Side-chain replacements in a minibinder against an SCP-2 sterol transfer family protein

The target was an SCP-2 sterol transfer family protein from Actinomycetes.

Target sequence: MSTDGSWQLDIESPLGKQSLWVELTEEGEKLIGKARANGQVIDPDIIDGEMVGDVAAWKIKCRKPVPLTMKITVTVNGDTMTGKAKPGMFGTFPVTGRRV

Starting minibinder sequence: SPAAAAEMAEDEENLRAMEATAREYAGHVEFASRVRGLVPRMKEALKSTSEEGRRERKRVTREIRELLPRFLRSQ

Folding the sequences together gives this model.
Amino acid sequence: MSTDGSWQLDIESPLGKQSLWVELTEEGEKLIGKARANGQVIDPDIIDGEMVGDVAAWKIKCRKPVPLTMKITVTVNGDTMTGKAKPGMFGTFPVTGRRV
Amino acid sequence: SPAAAAEMAEDEENLRAMEATAREYAGHVEFASRVRGLVPRMKEALKSTSEEGRRERKRVTREIRELLPRFLRSQ
């Protein structure tokens, strides 16, 4: 299965649903790509992207409202992703995603 | 166990994020001061794999998480 393409991820946080849009490209066992988010200022280039089997993981640097690194780890199944997001020290939250 | 090791690794990442916030985030002095006060507790709790150490790490994490809504609502 290919992880390549455009995805919308929804993160279920205590502050409500937050959305992340990401374009991913597999290069061997690495993932590269760009992301954007609602209500947050982020660096668009994802960092430390990896694929291990069906598991995709990457990080995003968020600058506002609080500077932190968000770690995303998801299992890819066709046109869906399920997993977790960890925004810095603020906890770990469920993520679902779909290809768009 | 792999699960216990994963929890410790996440708590270590949290400590590093807490240290960076306490040192570098000037946007809210009260928030940064509160995070700075929690750093020594997390450092001490990370020295142990005991259940008491684990409970203390969870307490610190809860205190951090409880700060976020107050901070964001005051924006």

Nothing was measured at the bench: all structures and effects on binding were computed predictions.

The first design replaced L with V at binder position 68, in helix 3, and was predicted to bind worse than the starting sequence, which remained the reference. Leucine had rested against target L15 and F90. The valine variant could not be placed reliably, so its contacts were unknown; in this setting, the shorter side chain may have fitted less snugly.

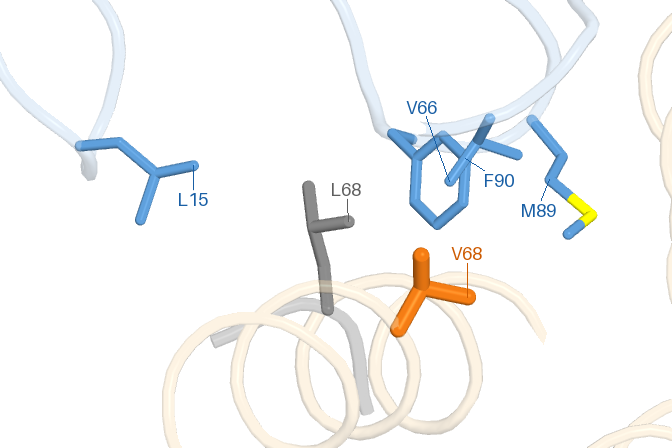
L to V at position 68, overlaid on the earlier pose, with the old side chain gray, the new one orange and target L15, V66, M89 and F90 blue. Dashes in these pictures mark polar contacts in a single prediction; the text follows the consensus of the predictions, so the two can differ.

Replacing Y with I at position 25, in helix 1, was expected to reduce affinity. Tyrosine had hydrogen-bonded to the backbone of target P65 and lain against P67. No dependable arrangement emerged for the variant, but isoleucine has neither a hydroxyl nor a flat ring, a plausible reason for the loss.

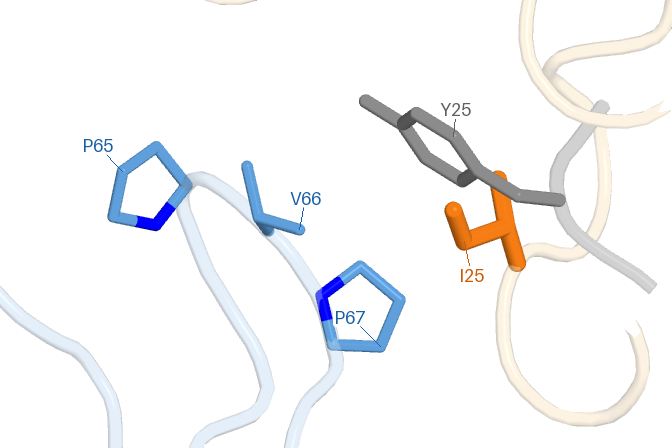
Y to I at position 25, with target P65, V66 and P67.

With I to M at position 64, in helix 3, the design was predicted to bind better, and it became the reference. Isoleucine had touched target M89 and F90, whereas methionine touched M89, and the binder shifted. Binder A20 now met target P67, and binder E24 met target K64. Binder E10 traded its packing with target K86 and its hydrogen bond to target T92 for a salt bridge with that lysine, to which binder N14 lost its hydrogen bond. The benefit may have come from flexible methionine letting the whole interface settle differently.

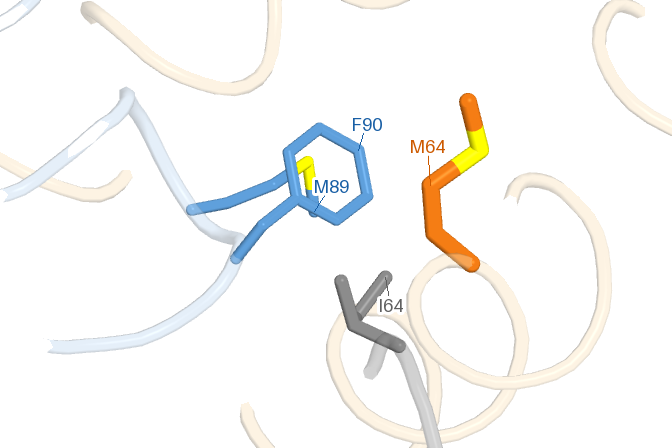
I to M at position 64, with target M89 and F90.

M to Q at position 18, in helix 1, was predicted to be very harmful. The binder's methionine had leaned on target M89, and the variant's placement was uncertain. Glutamine is similar in length, which suggested that its polar amide was a poor substitute beside that greasy target residue.

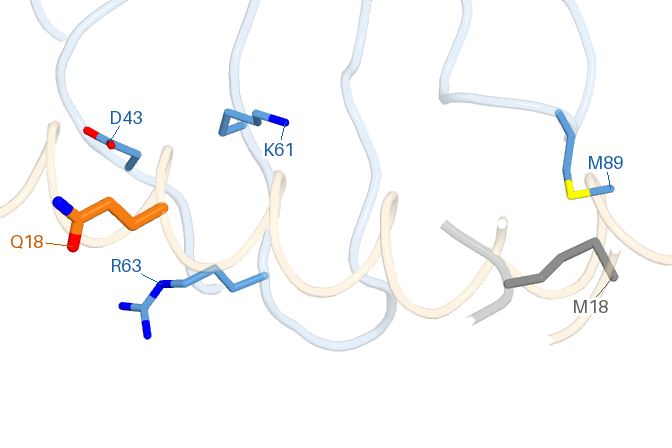
M to Q at position 18, overlaid on the earlier pose, with target D43, K61, R63 and M89.

A design carrying E to Y at position 13, in helix 1, was predicted to bind worse. Glutamate had formed a salt bridge with target K71. Tyrosine's contacts could not be established, but giving up the negative charge opposite that lysine was a likely cost.

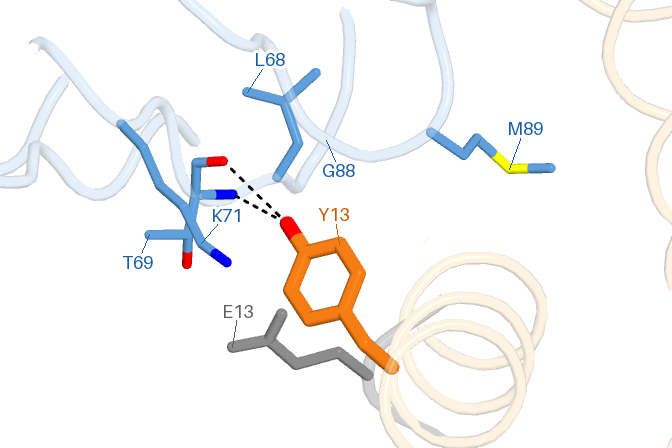
E to Y at position 13, with target L68, T69 and K71.

E to D at position 10, also in helix 1, was expected to reduce affinity. The salt bridge with target K86 gave way to a faint contact with target K71. Since the charge was preserved, aspartate was probably too short to carry it to the same partner.

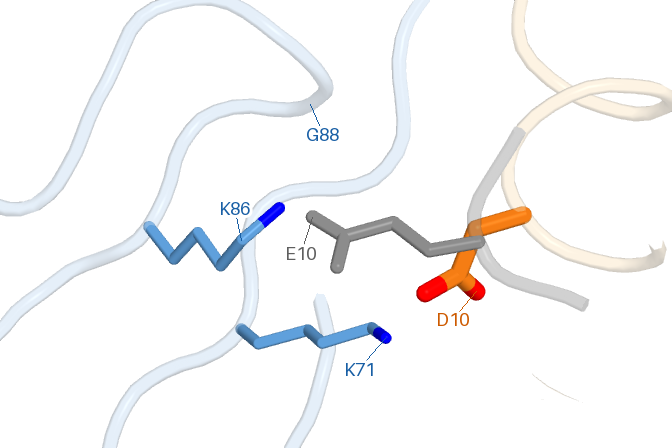
E to D at position 10, with target K71, K86 and G88.

Exchanging Y for F at position 25 was predicted to be harmful. In the reference, tyrosine lay against target P65 and hydrogen-bonded to its backbone. The variant gave no trustworthy structure, but phenylalanine lacks only the hydroxyl. Together with the isoleucine result, this pointed to the hydrogen bond as the valuable feature.

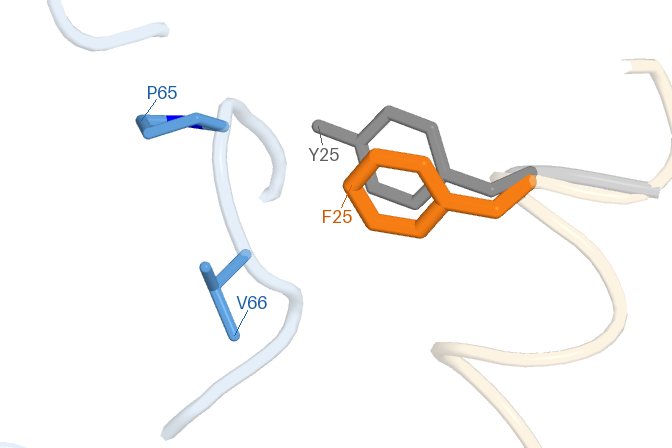
Y to F at position 25, overlaid on the earlier pose, with target P65 and V66.

The design with M to V at position 64 was predicted to bind far worse. Methionine had contacted target M89, while valine's location was left in doubt. Methionine, isoleucine and valine are all hydrophobic, and the predictions favored them in that order, so reach and flexibility seemed to matter here.

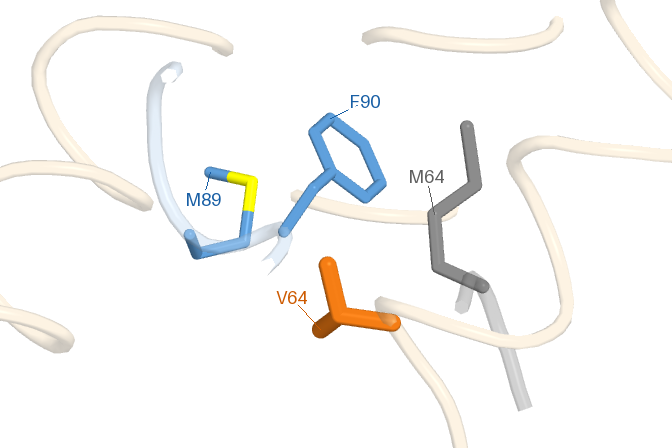
M to V at position 64, with target M89 and F90.

A to D at position 17, in helix 1, was expected to enhance affinity greatly, and it joined M64 in the reference. Alanine had only grazed target P67, whereas aspartate settled against target L68, on a strand. The larger side chain may have filled spare room, but no salt bridge appeared, and this contact alone did not explain so large a gain.

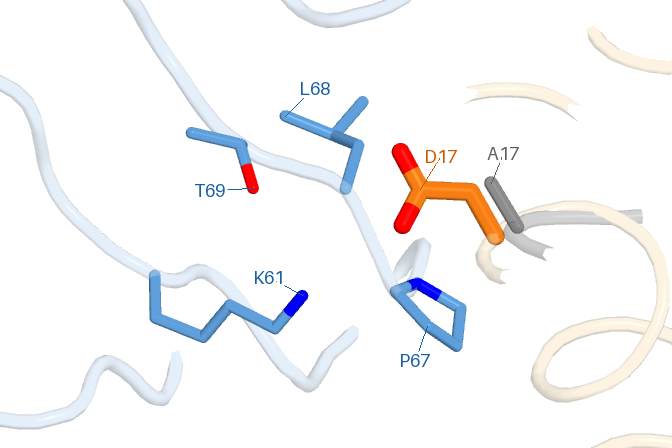
A to D at position 17, with target K61, P67, L68 and T69.

Replacing R with W at position 65, in helix 3, was predicted to be very harmful. Arginine had lain along target F90 and hydrogen-bonded to the backbone of target M89. Tryptophan kept the F90 contact but lost the bond, suggesting that a large ring could not make up for a well-placed donor.

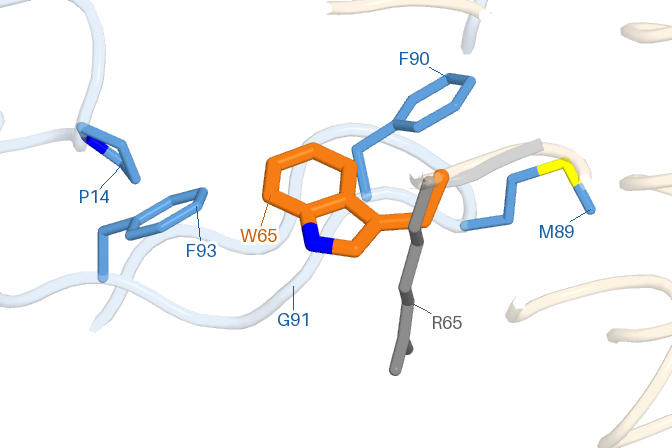
R to W at position 65, with target P14, M89, F90, G91 and F93.

L to E at position 68 was expected to reduce affinity sharply. Leucine had by now been sitting against target V66 and F90. The variant could not be positioned with any certainty, but burying a carboxylate among these nonpolar residues would probably strip it of water without offering a partner.

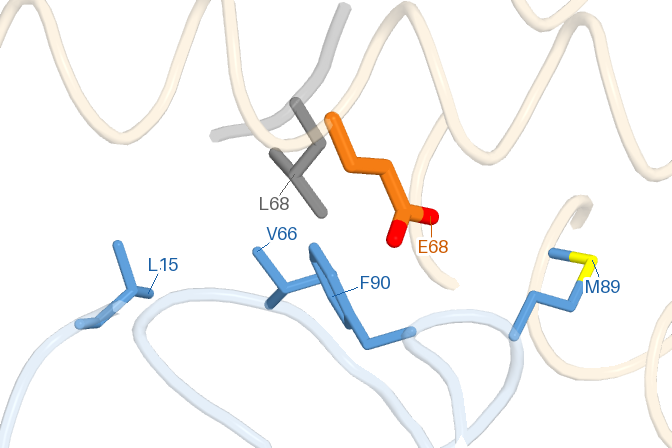
L to E at position 68, with target L15, V66, M89 and F90.

With L to F at position 72, in helix 3, the design was predicted to bind far worse. Leucine had brushed target L15, P65 and V66. Phenylalanine made no lasting contact, and binder E24 also stopped resting against target K64. The rigid ring may have been too bulky for this spot.

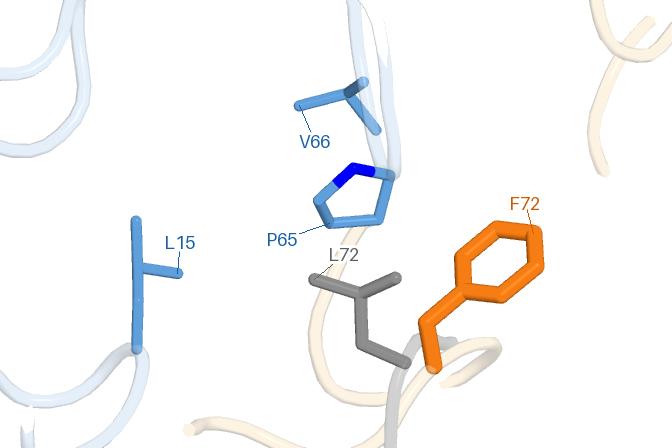
L to F at position 72, with target L15, P65 and V66.

T to M at position 21, in helix 1, was predicted to be harmful. Threonine had lightly touched target V66 and P67, while methionine pressed against both and reached F90. Binder E13 also gained a salt bridge with target K59, binder D17 a hydrogen bond to the backbone of target T69, and binder E24 a contact with target P67. These gains did not explain the outcome: a busier interface need not be a better one.

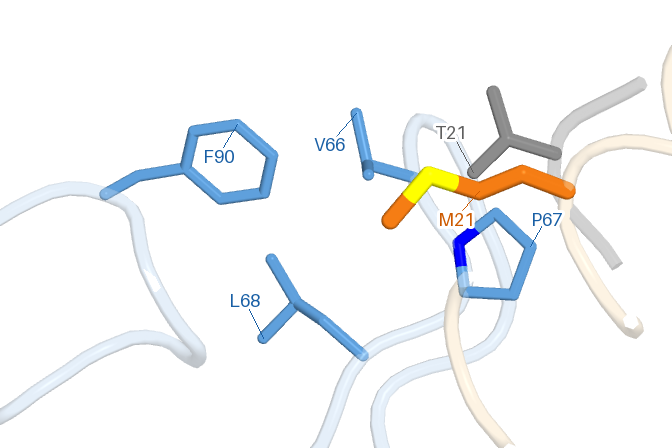
T to M at position 21, with target V66, P67, L68 and F90.

L to V at position 68, now in a binder carrying M64 and D17, was predicted to bind far better, and this design became the reference. Leucine had contacted target V66 and F90. Valine kept only F90, but binder L72 now sat firmly against target L15 and P65, so the smaller residue may have let its neighbor move closer. The same replacement had been unfavorable in the starting sequence. Its effect therefore depended on the intervening replacements, though their separate roles were not isolated.

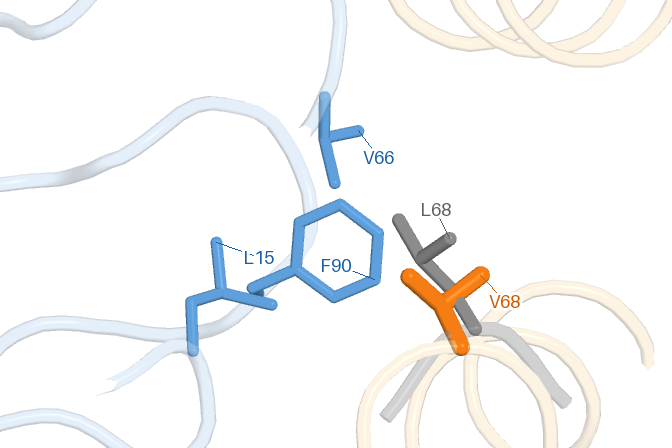
L to V at position 68, with target L15, V66 and F90.

Changing N to F at position 14, in helix 1, was expected to reduce affinity. Asparagine had touched target M89, and phenylalanine added F90. However, binder E13 lost its salt bridge with target K71, and binder D17 and M18 parted from target L68 and M89, respectively. The ring seemed to win its contact at the expense of neighbors along the helix.

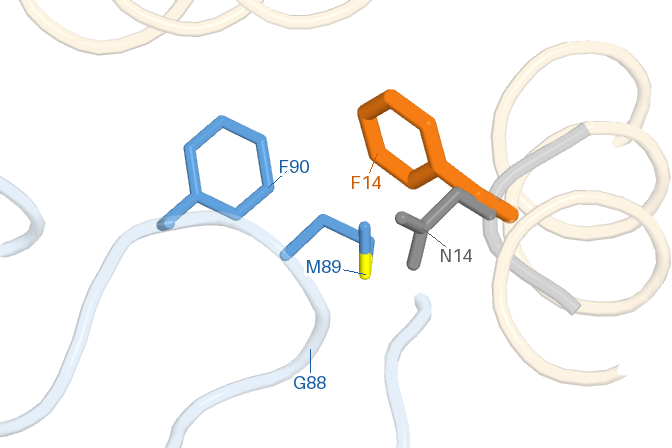
N to F at position 14, with target G88, M89 and F90.

A design with P to R at position 69, in helix 3, was predicted to bind worse. Proline had nestled against target P14, whereas arginine found no stable partner, and binder L72 lost touch with target L15 and V66. Compact proline may have both fitted the target loop and shaped the helix to present L72.

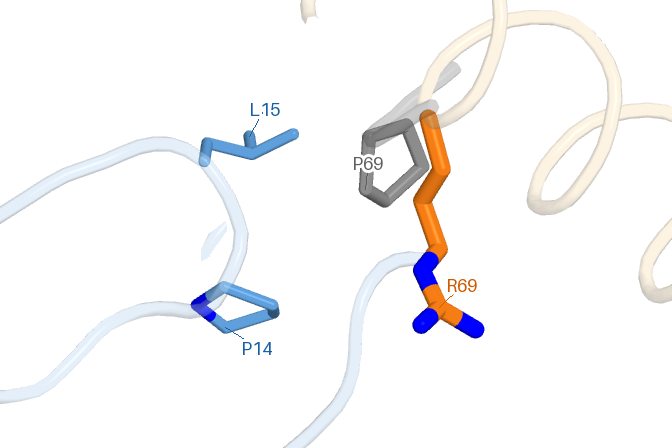
P to R at position 69, with target P14 and L15.

V to K at position 68 was predicted to be very harmful. Valine had rested against target F90, and no reliable complex was obtained with lysine. Given the glutamate result, this nonpolar patch appeared to disfavor long, charged side chains of either sign.

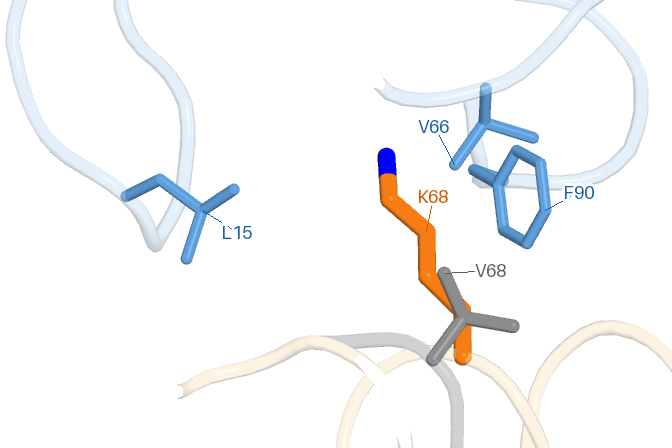
V to K at position 68, with target L15, V66 and F90.

Replacing V with A at position 68 was expected to reduce affinity greatly. Alanine still touched target F90, but target L15 lost its contact with binder L72 and met binder P69 instead. Smaller was thus not always better: in this background, valine seemed to supply the bulk that kept L72 seated.

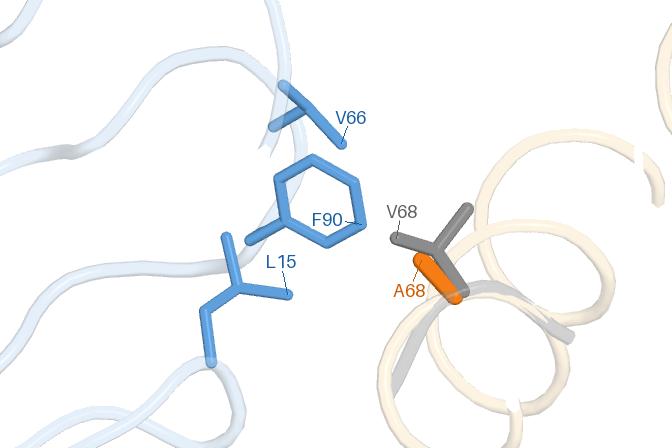
V to A at position 68, with target L15, V66 and F90.

L to F at position 72, this time alongside binder V68, gave a design predicted to bind far worse. Leucine had fitted against target L15, P65 and V66, of which phenylalanine kept only P65. Binder T21 gained contacts with target V66 and P67, as did binder Y25 with target V66. Meanwhile, binder E24, T61 and P69 lost their packing with target K64, M89 and P14, respectively. In both backgrounds, the ring apparently disturbed the fit well beyond its own position.

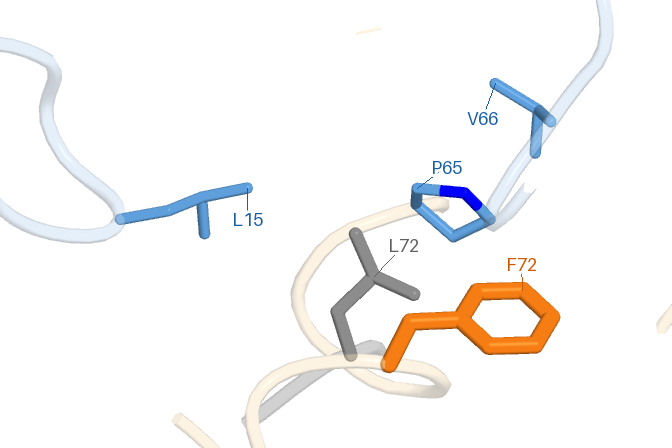
L to F at position 72, with target L15, P65 and V66.

The best design overall combined I to M at position 64, A to D at position 17 and L to V at position 68. It was predicted to bind far better than the starting sequence, and its interface was modelled with confidence.

Final sequence: SPAAAAEMAEDEENLRDMEATAREYAGHVEFASRVRGLVPRMKEALKSTSEEGRRERKRVTREMRELVPRFLRSQ

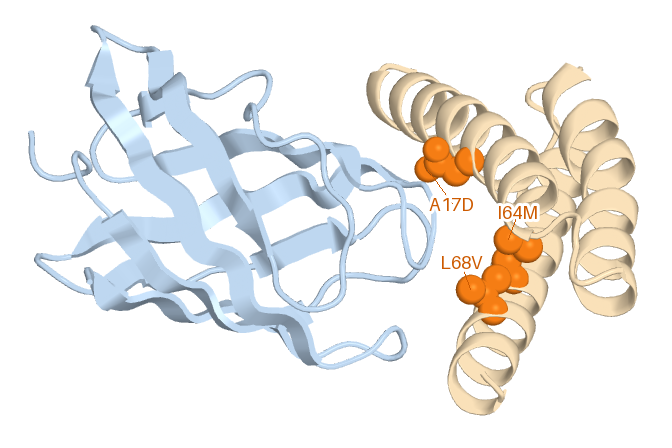
The whole final complex, with the target pale blue, the binder pale orange and side chains that differ from the start as orange spheres.

The predictions favored a binder that covered the target's nonpolar loops with closely sized side chains. Around target M89 and F90, this meant methionine at binder positions 18 and 64, and valine at 68 once M64 and D17 were present. Proline at binder position 69 suited target P14, and leucine at 72 suited target L15, P65 and V66.

The favored polar residues had specific partners. Binder Y25 and R65 hydrogen-bonded to the target backbone at P65 and M89, respectively, binder E13 paired with target K71, and binder D17 lay against target L68. Binder E24 formed salt bridges with target R63 and K64 in the final model, although it was never varied. Glutamate was preferred to aspartate at binder position 10, though it was not part of the final interface.

The predictions argued against removing those hydrogen bonds or the charge at binder position 13, putting a polar residue at 18 or a charge at 68, and shrinking 64 to valine or 68 to alanine. They also disfavored the bulkier residues tried at 14, 21, 69 and 72, even where these added contacts.